# A nanobody against a DUF305 domain-containing protein

## The starting design and its footprint

The target is a DUF305 domain-containing protein from a viral metagenome, and the sequence used here may be just one domain of it. The binder is a 118-residue nanobody, numbered sequentially along its chain rather than by an antibody scheme. All structures and binding outcomes here are computed, and none is measured.

Target sequence: MEHIKHMKLDDEMYIKHMIPHHQVAVDMSKVLLKNTKNDFMIYLANRIIRSQQEELILLNDMLSKKIYSYQSNLII

Starting nanobody: EVQLQESGGGLVQAGGSLRLSCAASGSVFSGNTVGWYRQAPGKQREVVAVIFILGIIQYVDSVKGRFTISRDNAKNTVYLQMNSLKPEDTAVYYCNVLLRNGGVREEWGKGTLVTVSS

The two are predicted to dock like this:
């Protein structure tokens, strides 16, 4: 049987969809920080920016190197 | 290097309209978050309108229904249509783009003055 297509498709689709969602979260957080005076929102926005920028680097690297493709081929 | 230049500012009577343009030296608006900000004399710069990359558009409450942000990717230009202008809209208006690649970078225009007289 061809390597489980649902698992291969799900990994790549997940990465491709998470990249723009992370980018929006970072962008919205940066815009919020330009005007907000709410201390809780400042902490949250900075936390989101820090963590999701790091994840964007990882997600883009995984996509460009097709890490999900090599790992899927070895599942059996 | 990306350069942004605003235009279309000027003096206008209250109730009037202006259209601001922000031209980029390269194809940078497609796929990126773009926005308009303003700074009134003696005040901090504030967000006016933003187009986010997933088609989410936000306005500050004071301009909703009066201002419309748009972009034309073929012309590398972002617009702010400003209708029903009020004296409190008087400010220097700046465009901004959040760029991807190696982290999120910002590029700002040099600003254009809008003066609304009563």
């Amino acid at each position: 049987m061809e390597h489980i297509k649902h698992m291969k498709l799900d990994d790549e689709m997940y990465i491709k969809h998470m990249i723009p969602h992370h980018q929006v979260a970072v962008d919205m957080s940066k815009v919020l920080l330009k005007n907000t005076k709410n201390d809780f929102m400042i902490y949250l926005a900075n936390r989101i920016i820090r963590s999701q920028q790091e994840e964007l680097i990882l997600l883009n690297d995984m996509l460009s190197k097709k890490i999900y493709s090599y790992q899927s081929n070895l599942i059996i | 290097e990306v350069q942004l230049q605003e235009s279309g500012g000027g003096l206008v009577q209250a109730g009037g309209s202006l259209r601001l343009s922000c031209a980029a030296s390269g194809s940078v608006f497609s796929g990126n978050t773009v926005g308009w900000y303003r700074q009134a004399p003696g005040k901090q710069r504030e967000v006016v309108a933003v187009i986010f990359i997933l088609g989410i558009i936000q306005y500050v409450d004071s301009v909703k229904g009066r201002f419309t942000i748009s972009r034309d990717n073929a012309k590398n230009t972002v617009y702010l249509q400003m209708n029903s202008l009020k004296p409190e809209d008087t400010a220097v208006y700046y465009c901004n783009v959040l760029l991807r690649n190696g982290g999120v970078r910002e590029e700002w225009g040099k600003g254009t003055l809008v003066t609304v007289s009563s």

The nanobody lies along a helical stretch of the target running from P20 to N35. At one end, its CDR2 residues I53 and L54 cover the target's P20, Q23 and V24. In the middle, F52 and V50 of CDR2 meet the target's V31, while T33 of CDR1, F52 and L98 of CDR3 surround the target's D27. Elsewhere in CDR3, R100 reaches the target's Q23, V104 its K30 and E106 its K34. The framework also takes part: Y37 and W108 lean on the target's K34, R45 and V47 make backbone hydrogen bonds to its N35, and Q44 hydrogen-bonds to its K37.

Each mutant is built on the best design so far, called the current lead, and compared with it. Replacements always refer to nanobody residues.

## CDR3 along the target helix

E106->I replaces the CDR3 glutamate that forms a salt bridge with the target's K34. This mutant's predicted grip on the target is far looser than before, and it is set aside. The model finds no reliable placement for it, so there are no new contacts to read. Isoleucine cannot pair with a lysine's charge, which suggests that the salt bridge matters.

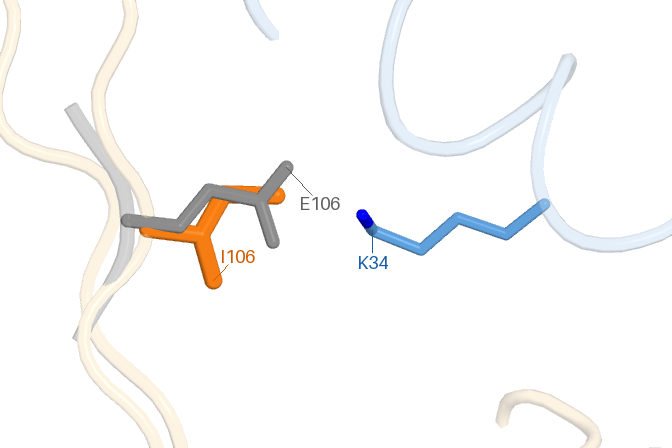
E106->I laid onto the earlier design's pose near the target's K34, with the old side chain in gray, the new one in orange and target residues in blue. Dashes in these pictures mark polar contacts in a single prediction; the text follows the consensus of the predictions, so the two can differ.

L98->E changes a CDR3 leucine that rests against the target's D27. Should it be adopted, the target is expected to be held more weakly, so leucine stays. The pose becomes uncertain. A likely reason is that glutamate trades a nonpolar contact for a negative charge beside a negative aspartate.

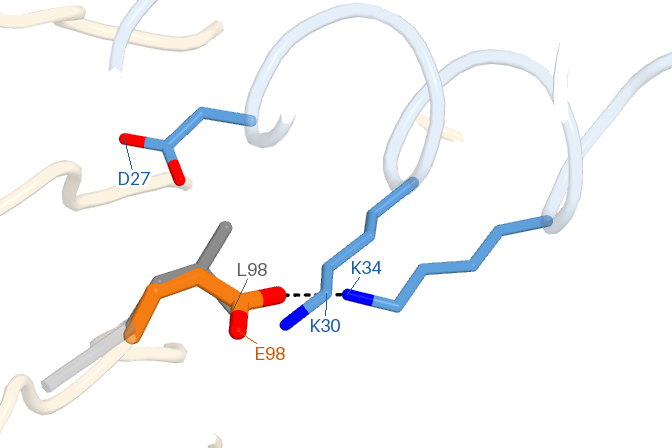
L98->E with the target's D27, K30 and K34.

L98->A trims the same leucine, with its contact to the target's D27, down to a methyl group. The binder with alanine is predicted to bind far less avidly than the current lead and is discarded. Again no dependable pose emerges. Alanine adds no charge, so the loss probably reflects space left unfilled.

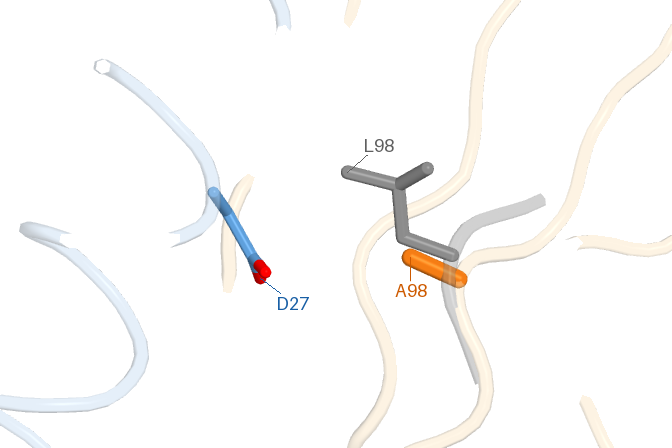
L98->A with the target's D27.

L98->F puts an aromatic ring where the leucine meets the target's D27. This mutant is a keeper: it is predicted to bind better and becomes the current lead. F98 retains the D27 contact and extends to the target's K30 and V31, while the nanobody's R100 gains a hydrogen bond to the backbone of Q23. The broader ring plausibly covers valine and the hydrocarbon stem of lysine, surface that leucine does not reach.

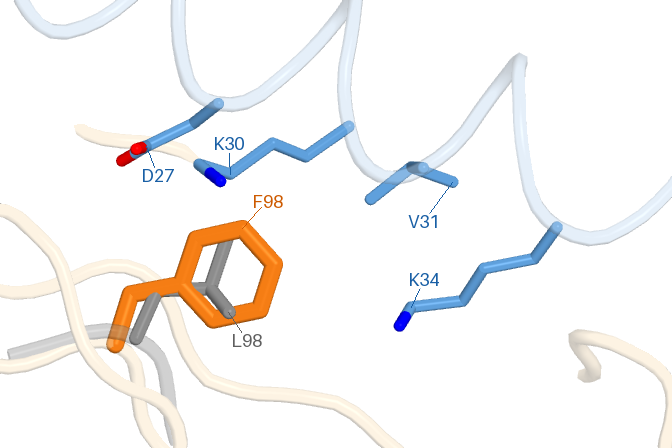
L98->F with the target's D27, K30, V31 and K34.

## CDR1 and CDR3 around the target's D27

T33->N alters the CDR1 threonine that both touches and hydrogen-bonds to the target's D27. The modelled grip is far looser than before, and threonine is retained. The mutant cannot be placed with confidence. Asparagine can also donate a hydrogen bond, so the site seems to need threonine's particular reach and shape.

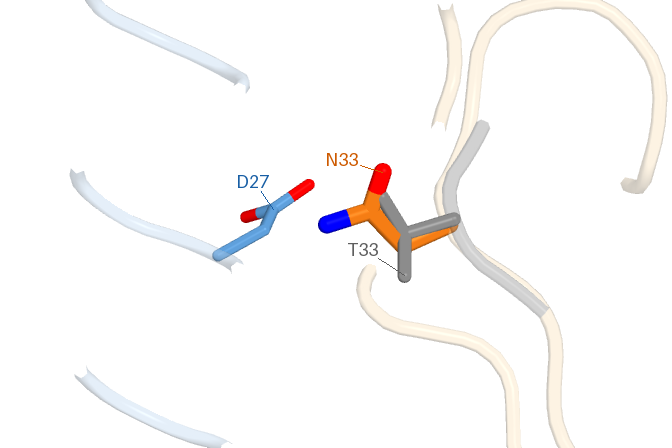
T33->N laid onto the earlier design's pose, with the target's D27.

F98->T exchanges the ring lying over the target's D27, K30 and V31 for a small polar side chain. With this replacement, the target is predicted to be held more weakly, so F98 remains. The nanobody shifts to a different pose, in which T98 hydrogen-bonds to the target's K65. As with alanine, a short side chain appears unable to support the original arrangement.

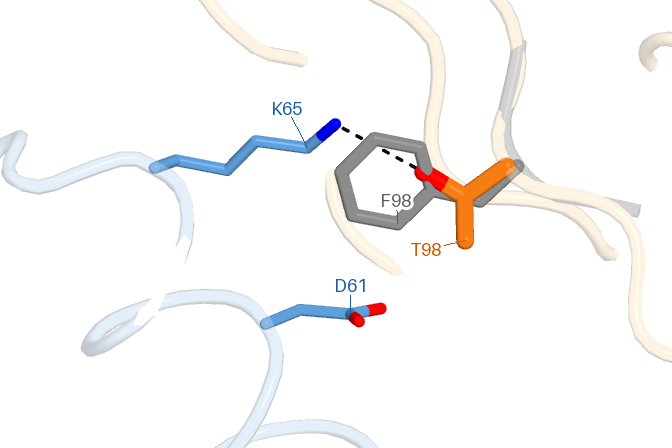
F98->T with the target's D61 and K65, the old binder laid onto the new pose.

R100->H replaces a CDR3 arginine that lies against the target's Q23, hydrogen-bonds to its backbone and, in the current lead, forms a salt bridge with D27. The histidine mutant is expected to bind about as avidly as the current lead, which is left unchanged. H100 touches the target's Q23 and V26 and hydrogen-bonds to D27, and the nanobody's V104 picks up V26. The added packing and new hydrogen bond may roughly offset the lost arginine interactions.

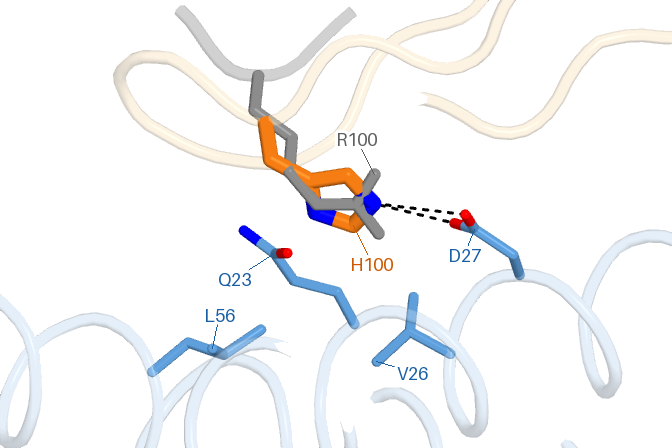
R100->H with the target's Q23, V26, D27 and L56.

T33->H brings a ring to the threonine position that hydrogen-bonds to the target's D27. This one is dropped, with predicted binding far worse. No trustworthy pose is found. Histidine can bond to aspartate, as it does from position 100, but here it may be too bulky to line up.

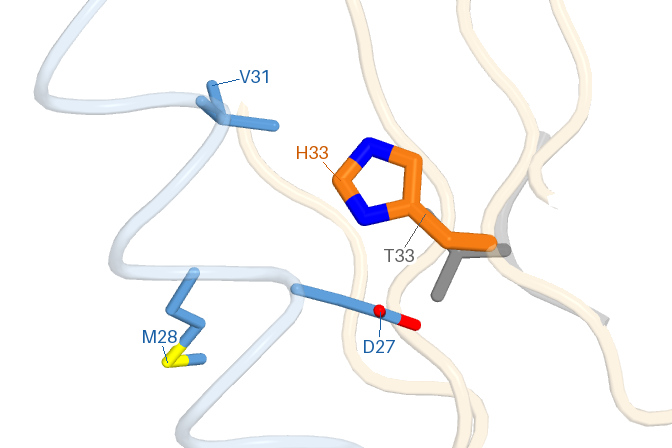
T33->H laid onto the earlier design's pose, with the target's D27, M28 and V31.

## CDR2 and the neighbouring loops

I53->W enlarges the CDR2 isoleucine that sits against the target's Q23 and V24. The computed grip is far looser than before, so the current lead stands. The model cannot settle on a pose. The indole is probably too large for this spot, even though extra bulk helps at position 98.

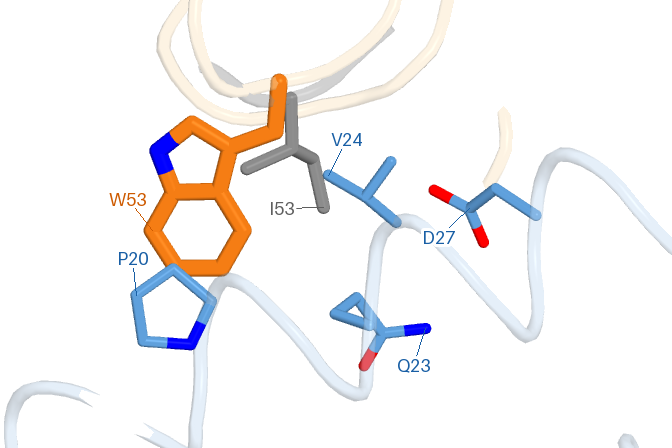
I53->W with the target's P20, Q23, V24 and D27.

T33->R offers the target's D27 a positive charge in place of threonine's hydrogen bond and close contact. Should it be adopted, the target is predicted to be held far more weakly, and it is not carried forward. Its placement is unresolved. Opposite charges attract, but arginine is likely too long for a position this close to the aspartate.

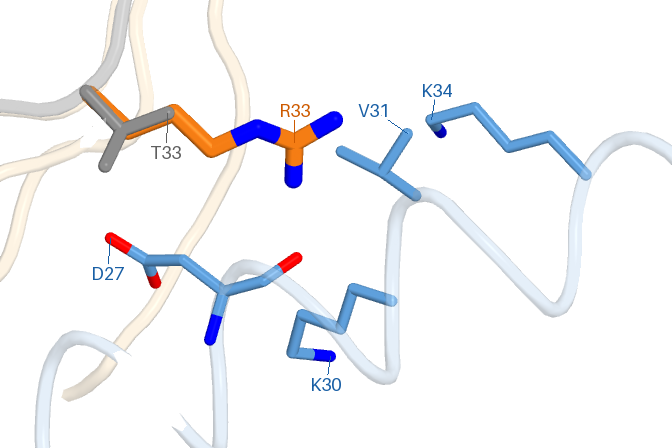
T33->R laid onto the earlier design's pose, with the target's D27, K30, V31 and K34.

V50->T and L54->F come together in CDR2, where V50 touches the target's V31 and L54 its P20 and V24. The double mutant is expected to bind less avidly than the current lead, and neither replacement is kept. F54 adds contacts with the target's M1 and H21, but T50 only grazes V31, and the nanobody's Q44 loses its hydrogen bond to K37. A hydroxyl facing valine could be the cost, although the two replacements cannot be judged separately. A wider footprint at one position evidently does not ensure a gain overall.

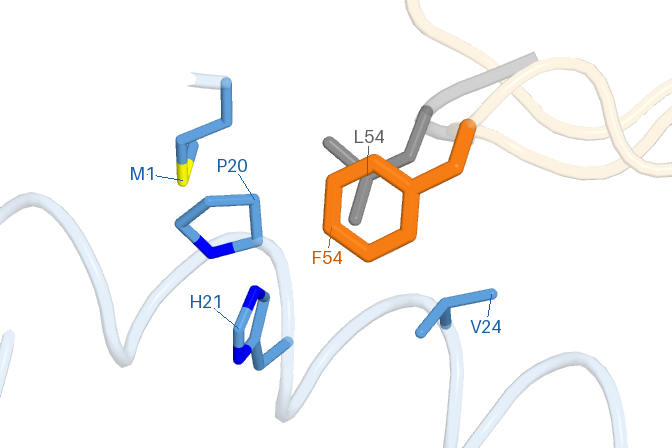
L54->F with the target's M1, P20, H21 and V24.

I53->L moves the branch point of the side chain that meets the target's Q23 and V24. This is a keeper, predicted to bind better, and it joins F98 in the current lead. L53 still touches Q23 but now meets P20 instead of V24. Size and hydrophobicity hardly change, so the gain probably comes from shape.

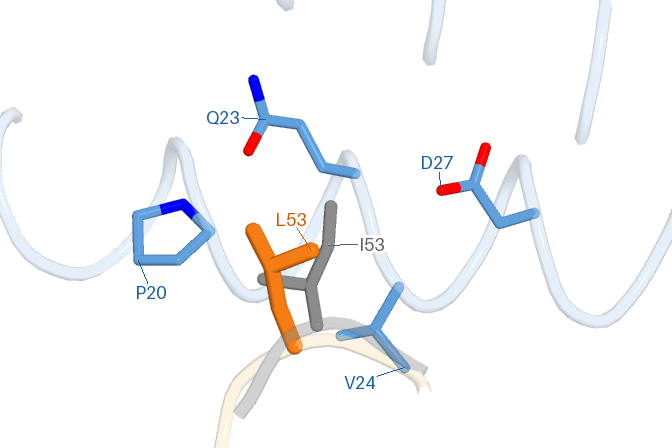
I53->L with the target's P20, Q23, V24 and D27.

F52->Y and R100->H are made together. F52 in CDR2 covers the target's D27, M28 and V31, and R100 has its contacts with Q23 and its salt bridge to D27. The predicted grip is tighter than before, and both replacements enter the current lead. Y52 touches the same residues as phenylalanine. H100 hydrogen-bonds to D27 and lies against the target's Q23, V26 and L56, while the nanobody's V104 gains V26 and Q53. This wider CDR3 packing may help. However, histidine alone makes little difference in the earlier I53 background, and tyrosine is never tested alone, so the credit belongs to the pair.

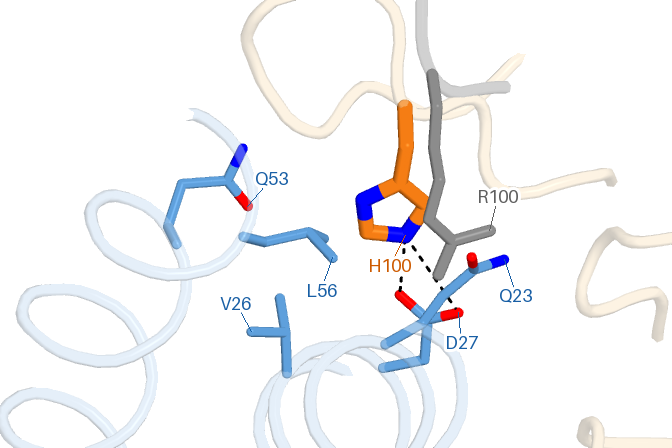
R100->H with the target's Q23, V26, D27, Q53 and L56.

## Contacts from the target's K34 to P20

E106->Y replaces the glutamate that now touches the target's K30 as well as pairing with K34. With tyrosine here, the target is expected to be held far more weakly, so E106 stays. The model gives no reliable arrangement. A ring and a neutral hydroxyl apparently cannot substitute for a negative charge between lysines.

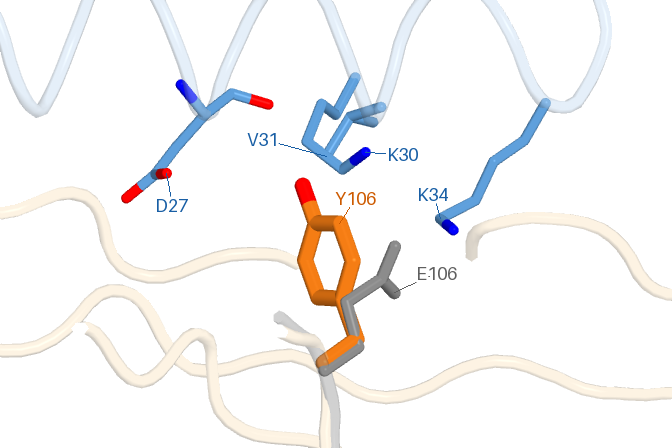
E106->Y laid onto the earlier design's pose, with the target's D27, K30, V31 and K34.

T33->V swaps a hydroxyl for a methyl on the residue that hydrogen-bonds to the target's D27. The valine mutant is predicted to bind far less avidly than the current lead and is discarded. Its pose is uncertain. Because valine nearly matches threonine's shape, this is the clearest sign that the hydroxyl itself matters.

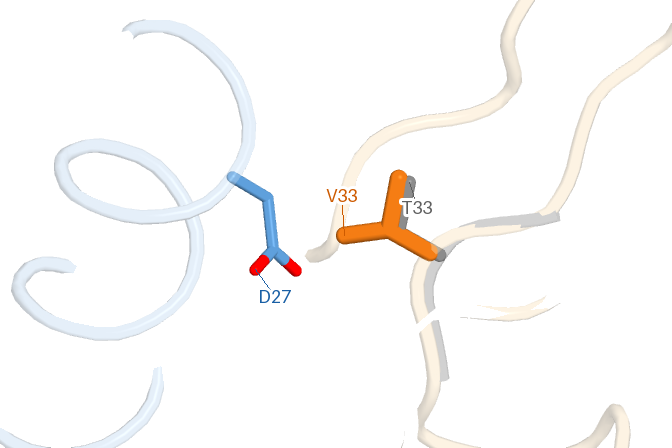
T33->V laid onto the earlier design's pose, with the target's D27.

E106->R reverses the charge facing the target's K30 and K34. The mutant is dropped, as its computed binding is far worse. No dependable pose is found. Repulsion from the lysines may contribute, but the neutral replacements also fare very poorly, so the shared cause is probably the missing salt bridge.

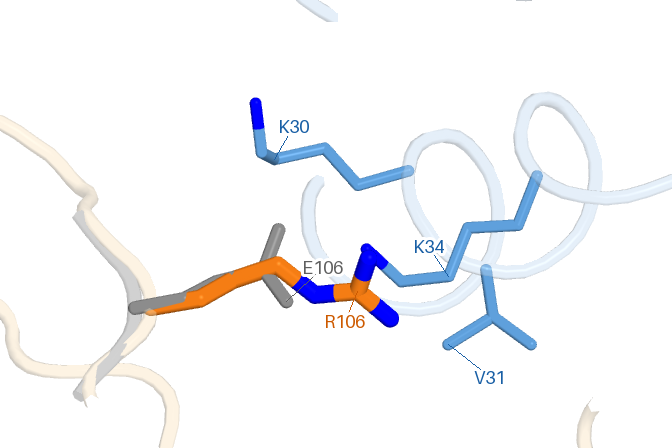
E106->R laid onto the earlier design's pose, with the target's K30, V31 and K34.

L54->P and G102->E change a CDR2 leucine covering the target's P20, H21 and V24, and a CDR3 glycine that just brushes its I57. The modelled grip is far looser than before, and neither is kept. Neither new residue holds a stable contact with the target. The nanobody's V47 also loses its backbone hydrogen bond to N35, V50 loses V31 and L53 loses P20. Introducing proline or removing glycine could each distort a loop, so the blame cannot be assigned to one.

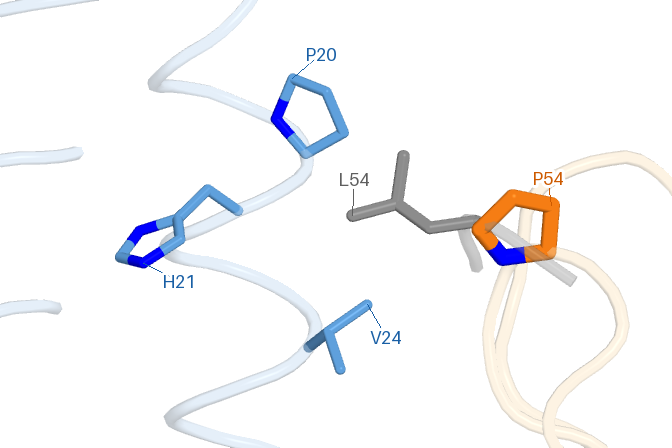
L54->P with the target's P20, H21 and V24.

## What this target wants from a binder

The best design carries F52->Y, I53->L, L98->F and R100->H. It is predicted to bind far better than the starting nanobody, with moderate confidence in the modelled interface.

Final nanobody: EVQLQESGGGLVQAGGSLRLSCAASGSVFSGNTVGWYRQAPGKQREVVAVIYLLGIIQYVDSVKGRFTISRDNAKNTVYLQMNSLKPEDTAVYYCNVFLHNGGVREEWGKGTLVTVSS

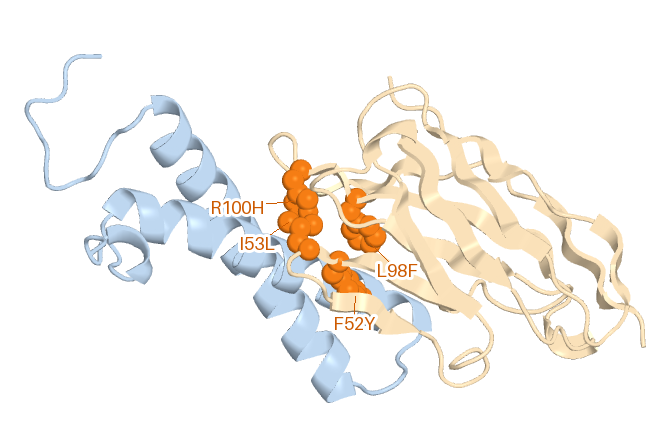
The whole final complex, with the target in pale blue, the binder in pale orange and the side chains that differ from the start as orange spheres.

The predictions favor keeping two polar anchors: the small hydroxyl-bearing T33 against the target's D27, and the negative E106 against its K34. Every replacement tried at either position is a large predicted loss.

Around those anchors, they favor well-fitted packing. Position 98 does best with phenylalanine across the target's D27, K30 and V31, and position 53 with leucine against P20 and Q23. Tyrosine at 52 and histidine at 100 are favored as a pair, the former covering D27, M28 and V31 and the latter bonding to D27 while reaching V26 and L56. The nonpolar V50 and L54 and the flexible G102 are best left in place, though that evidence comes only from double mutants. The framework contacts of Y37, R45 and V47 with the target's K34 and N35 persist but are untested.

The predictions argue against a small or acidic residue at 98, tryptophan at 53, a larger or hydroxyl-free side chain at 33, and any loss of the negative charge at 106.